Nanobody variants against TraY from Aliivibrio fischeri

Target sequence (TraY, possibly a single domain of it): MKKKTPLEKELLSYTKKHQTKSKTAVITELYDVITILMSEGISLEHIVAFLKTKNITVSRDYLKTVLYRIRQKRKLENE

Starting nanobody (VHH, 113 residues): DVQLQASGGGSVQAGGSLRLSCVASQNIDDFIFMGWYRQVPGSQRERVALILEDTPFYAGSVEGRFTISRDNAKNSIYLQMNNLKPEDSAVYYCRARSFDSYWGQGTQVTVSS

Co-folded model of the target and the binder:
């Protein structure tokens, strides 16, 4: 059976059901998609705009900080 | 097993327009994103545009001139290229990204000054 929705759609549907989630929790769920976009050369400013289309309003600096923390946490979990 | 067929390239004068099409062999909702990349001989392939759901992302050099779009019913993405410049001349490749990347065959775009 073939999956029809990307991981992003599944995560965003979950987030709509749980509208009380923090901005950090939502960014954590979208981390893999965000890092794929960054690997394609998409700027943090454009990622902020993308998140705004998903009802997540964050500053560039806040996003940078949260992404850094998640990356460090994942490095520690893989060591 | 994923096939991407790109078309619509050609030769135009500077200031002209072209529209590229890319048809996938499966439902494009199965990909994280699709996009267009271009390459001139001797250089690495560069991102021109990609589309994640209905959200487009553009390289700065083409923003305002190119428009990426998708048509899920036709399993297709498109690149409308307006106000073409000689530096837009390249082989254009369609890409679909899931856990793996899939690439179409290139279509040549040549813009004469």

The site centred on target residues I36, L37, E40, I42, H46 and F50, a largely hydrophobic, mostly helical surface that included a glutamate. In the starting model, the binder's CDR2 covered target L37, I42, H46 and F50, while F33 of CDR1 lay against I36 and E40. Target E40 also formed salt bridges with R95 and R97 of CDR3 and hydrogen bonds with framework residues Y37 and R47. Numbering is sequential along each chain and follows no antibody scheme.

All structures and binding effects described here were computed, and however plausible, they remain unmeasured predictions. Each variant was built on and compared with the template, meaning the best design up to that point.

1. D29->E lengthened an acidic CDR1 residue that only grazed target T5 and K9. The replacement was predicted to be harmless but brought no gain, and the starting design remained the template. E29 kept a faint contact with target K9. An extra methylene with the same charge probably mattered little at the edge of the interface.

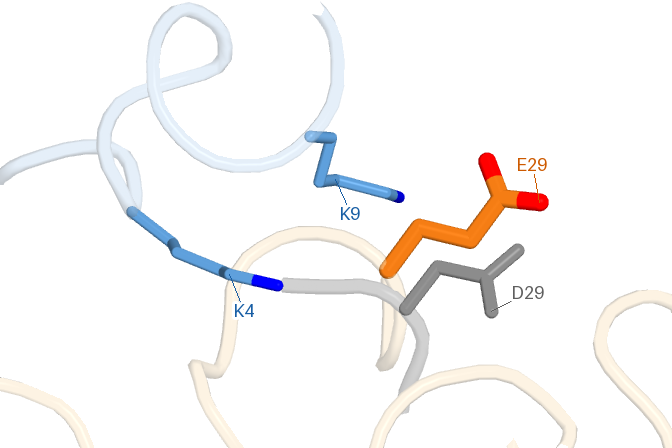
D29->E with target K4 and K9, showing the old side chain in gray, the new one in orange and target residues in blue. Only one of the repeated predictions is pictured each time, with dashes for its possible hydrogen bonds; the discussion ignores those that don't recur across predictions.

2. F57->H put a smaller, more polar ring in CDR2, where phenylalanine had rested on target L37, I42, H46 and F50. This was predicted to be harmful, and F57 stayed. The variant could not be placed reliably on the target, so its contacts were unknown. Histidine may have been too polar for this mostly hydrophobic patch.

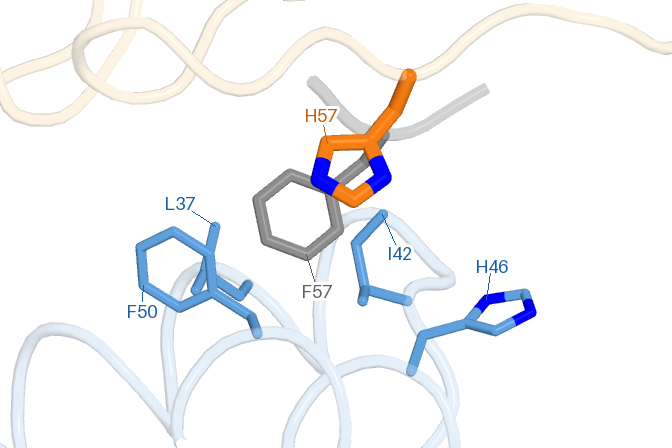
F57->H, with target L37, I42, H46 and F50.

3. F57->I exchanged the same ring, with its contacts to target L37, I42, H46 and F50, for a branched aliphatic side chain. It was predicted to be helpful, and the variant became the template. I57 touched only target I42 and H46, and the binder settled into a different position. Binder I32 now met target I36, binder F33 moved from target I36 to L37, and binder L50 reached target I42. In the framework, Y37 lost its hydrogen bond to target E40, and R47 lost its contact with target I42. A smaller but still hydrophobic residue may have let the neighbouring side chains seat better.

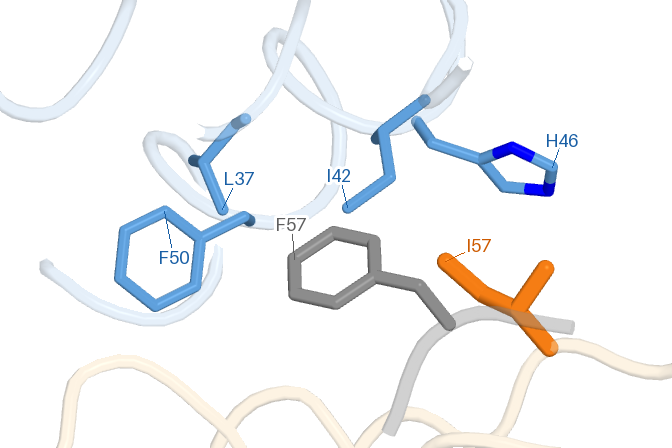
F57->I, with target L37, I42, H46 and F50.

4. D29->N removed the charge from a CDR1 residue that, in the new template, made a backbone hydrogen bond to target K9. The predicted effect was neutral, and the replacement was not kept. N29 had no lasting contact with the target, which suggested that the hydrogen bond had contributed little.

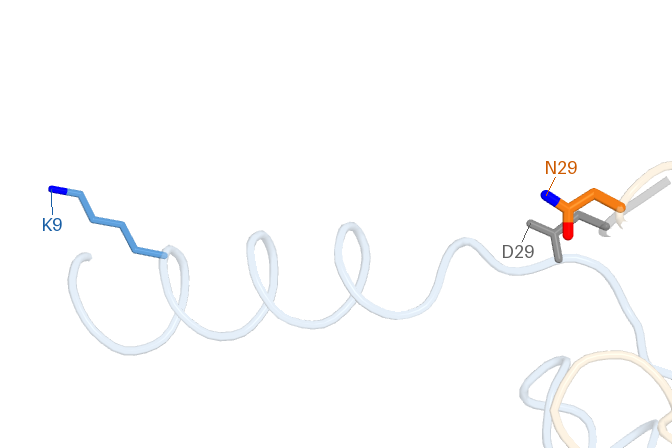
D29->N, with target K9.

5. E53->S shortened and neutralised a CDR2 residue that lay against target F50 and formed a salt bridge with target K54. The replacement was predicted to be helpful and joined I57 in the template. S53 still touched target F50 and made a hydrogen bond to K54. These contacts alone did not explain the gain. One possibility was that a small neutral group cost less to draw out of water beside a hydrophobic surface than a carboxylate did.

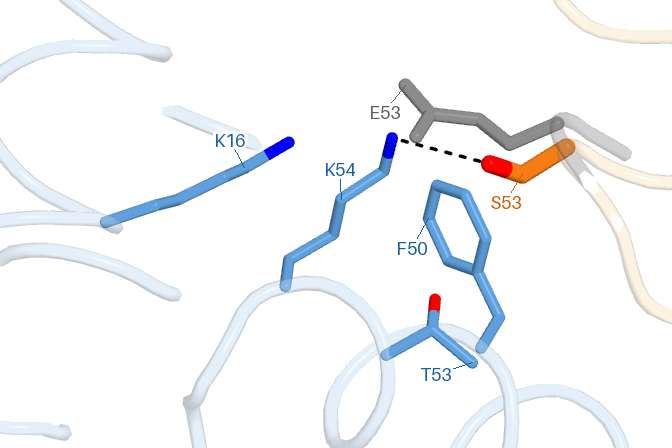
E53->S, with target K16, F50, T53 and K54.

6. I32->F introduced an aromatic ring in CDR1, where isoleucine now nestled against target V33, I36 and L37. Predicted to be harmful, it was dropped. F32 kept target I36 and reached P6 but lost V33 and L37, while the binder shifted and its F33 picked up target I42. The ring was probably too bulky to fit the helix as isoleucine had.

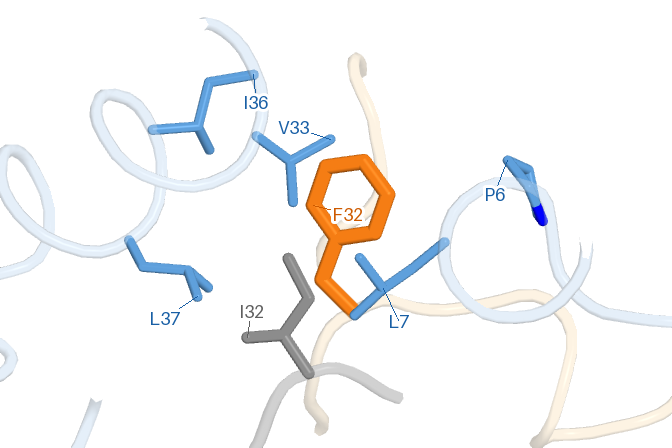
I32->F, with target P6, L7, V33, I36 and L37.

7. D29->S placed a small hydroxyl side chain at a CDR1 position that only brushed target K9. It was predicted to be harmless, with no advantage, so the template stood. S29 made no consistent target contact. Binder F99 gained a contact with target K3, apparently without much consequence.

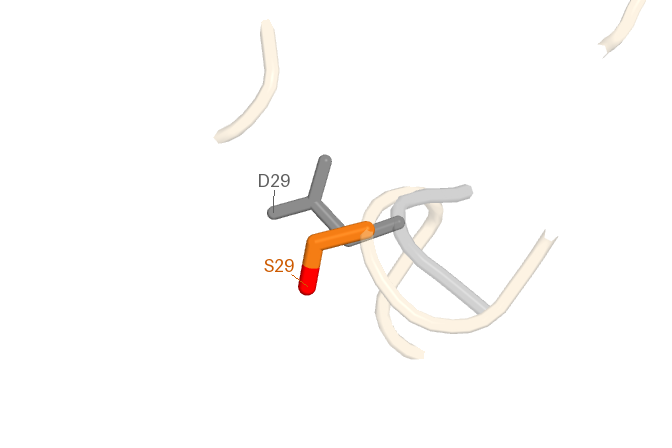
D29->S, with no target residue near enough to be drawn.

8. R95->Y replaced one of the CDR3 arginines that formed salt bridges with target E40. This was predicted to be very harmful, and R95 was retained. Y95 lay against target E40 and hydrogen-bonded to it, and in the shifted complex binder Y37 regained its own hydrogen bond to E40. Neutral hydrogen bonds seemed a poor substitute for the charge pair, and accommodating the ring may have added to the cost.

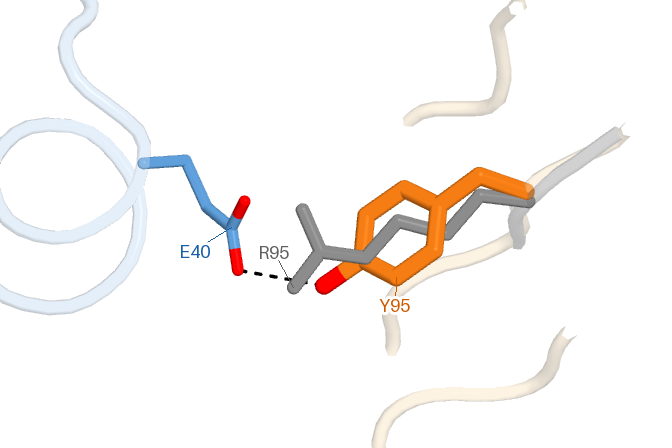
R95->Y, with target E40 and the old binder laid onto the new pose.

9. R97->Y changed the other CDR3 arginine, which ran along target I36 and paired with E40. Here too the replacement was predicted to be very harmful, and it was discarded. The modelling gave no dependable arrangement of the complex. Tyrosine could in principle cover a hydrophobic residue, so the missing positive charge beside target E40 was a likely cause, though shape may also have counted.

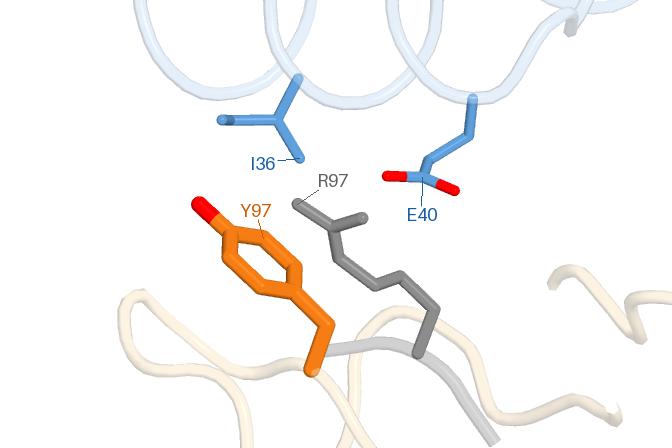
R97->Y, with target I36 and E40.

10. S98->V put a branched hydrophobic residue in CDR3, in place of a serine in marginal contact with target I36. The predicted effect was harmful, and serine stayed. V98 rested on target T5, a new contact that did not account for the loss. Branching close to the backbone may have disturbed the loop next to binder R97.

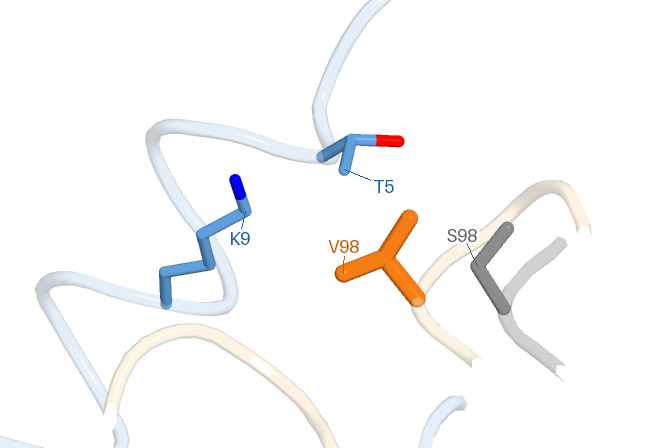
S98->V, with target T5 and K9.

11. F33->I removed the CDR1 ring that lay over target L37 and E40. It was predicted to be very harmful and was not carried forward. No trustworthy binding position emerged from which to read contacts. Since isoleucine is also hydrophobic, the reach or flat face of phenylalanine was probably what suited this central position.

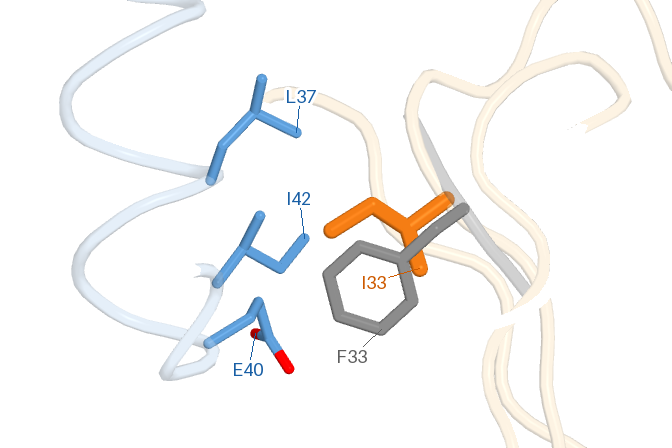
F33->I, with target L37, E40 and I42.

12. T55->I made a CDR2 residue larger and nonpolar, where threonine had only skimmed target T53. This replacement was predicted to be helpful, and the template now carried S53, I55 and I57. I55 sat against target A49, F50 and T53. Isoleucine keeps the branching of threonine but has an ethyl group in place of the hydroxyl, which likely let it cover more of this helix face.

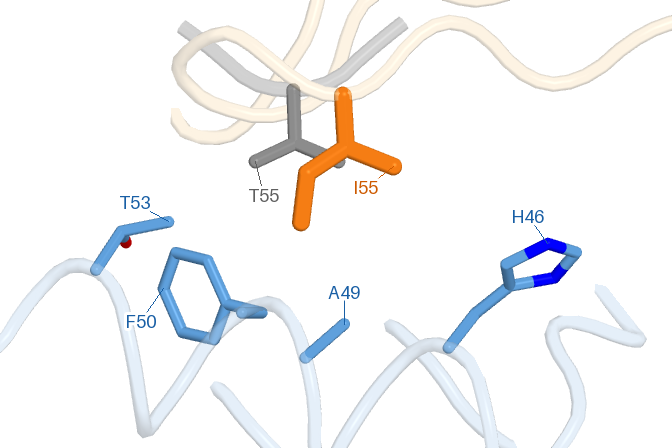
T55->I, with target H46, A49, F50 and T53.

13. D30->N neutralised a CDR1 aspartate that had paired with target K2 in the starting design but had no stable partner in the template. The prediction was essentially unchanged, and D30 was left in place. N30 also found no regular partner, so the charge here appeared unimportant.

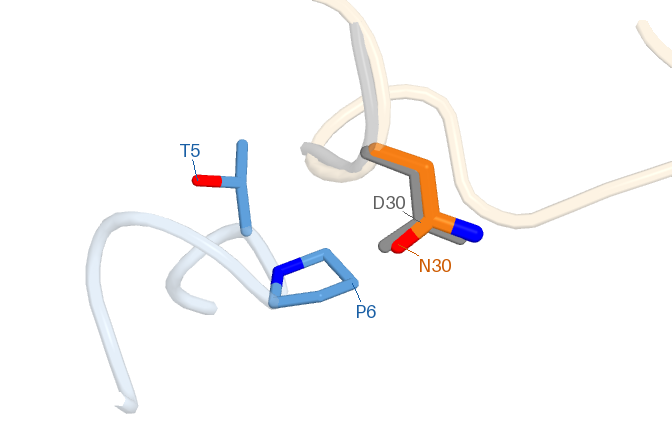
D30->N, with target T5 and P6 and the old binder laid onto the new pose.

14. F99->I trimmed a CDR3 side chain that leaned on target D32 and I36. It was predicted to be harmless but no improvement, and the template kept F99. I99 made only glancing contact with target T5 and I36. The packing of this ring was evidently more dispensable than that of binder F33.

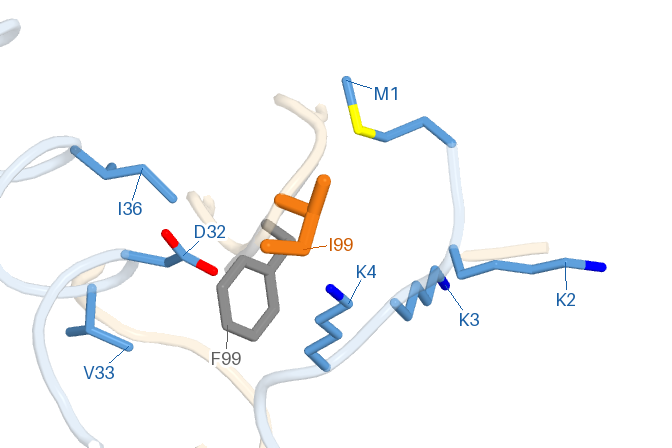
F99->I, with target M1 to K4, D32, V33 and I36.

15. D29->N was tried again on the updated template, in which this CDR1 aspartate had no persistent target contact. Once more the predicted effect was neutral, and the replacement was not adopted. N29 did not engage the target either, consistent with a peripheral position that had also tolerated glutamate and serine.

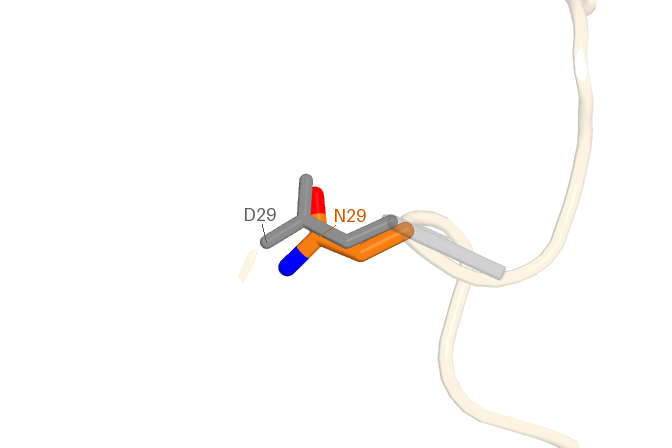
D29->N, with no target residue close enough to appear.

16. I32->T put a smaller, polar residue at the CDR1 position that contacted target V33, I36 and L37. This was predicted to be harmful, so I32 remained. T32 held only target L37, and binder F99 lost its contact with target D32. Together with the phenylalanine variant, this suggested that the spot needed both hydrophobicity and a size close to that of isoleucine.

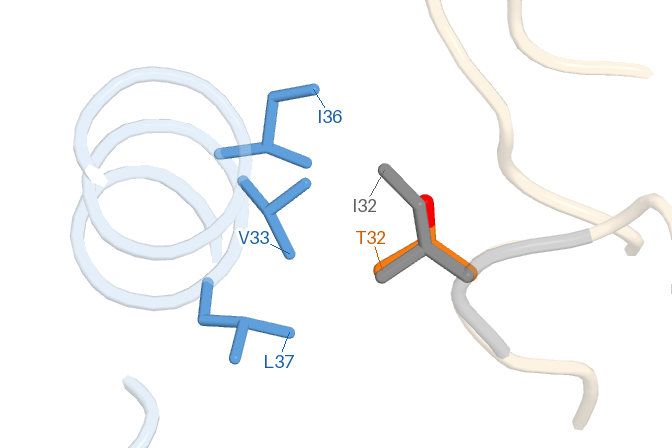
I32->T, with target V33, I36 and L37.

17. R95->H swapped the CDR3 arginine, still salt-bridged to target E40, for a shorter and mostly uncharged side chain. The replacement was predicted to be harmful and was rejected. H95 formed no sustained contact with the target. As with tyrosine, the likely cause was the loss of a positive charge able to reach the glutamate.

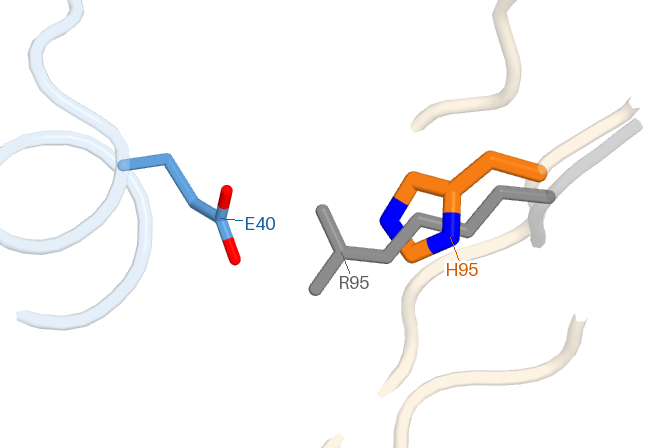
R95->H, with target E40.

The best design overall was variant 12, which combined the CDR2 replacements F57->I, E53->S and T55->I. It was predicted to be a large improvement on the starting nanobody, although confidence in its modelled interface was only moderate.

Final sequence: DVQLQASGGGSVQAGGSLRLSCVASQNIDDFIFMGWYRQVPGSQRERVALILSDIPIYAGSVEGRFTISRDNAKNSIYLQMNNLKPEDSAVYYCRARSFDSYWGQGTQVTVSS

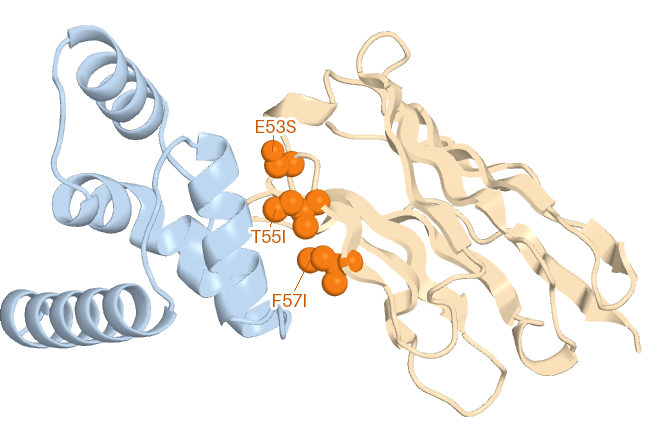
The whole final complex, with the target in pale blue, the binder in pale orange and the side chains that differ from the start as orange spheres.

The predictions favored a binder that paired target E40 with positive charge and covered the surrounding hydrophobic surface with side chains of suitable size. Binder R95 and R97 supplied the salt bridges, while framework R47 hydrogen-bonded to the backbone of E40. In CDR1, the preferred residues were isoleucine at 32, against target V33, I36 and L37, and phenylalanine at 33, over target L37 and E40.

In CDR2, the predictions favored branched aliphatic residues, with I55 on target A49, F50 and T53, and I57 on target I42 and H46. Binder L50 and L52 completed that surface but were never varied. At binder position 53, a small neutral serine was preferred to glutamate, even at the price of a salt bridge.

The models argued against neutral rings in place of either CDR3 arginine, a bulkier or more polar residue at binder position 32, isoleucine at 33, histidine at 57 and valine at 98. The replacements tried at binder positions 29, 30 and 99 made little difference to predicted binding.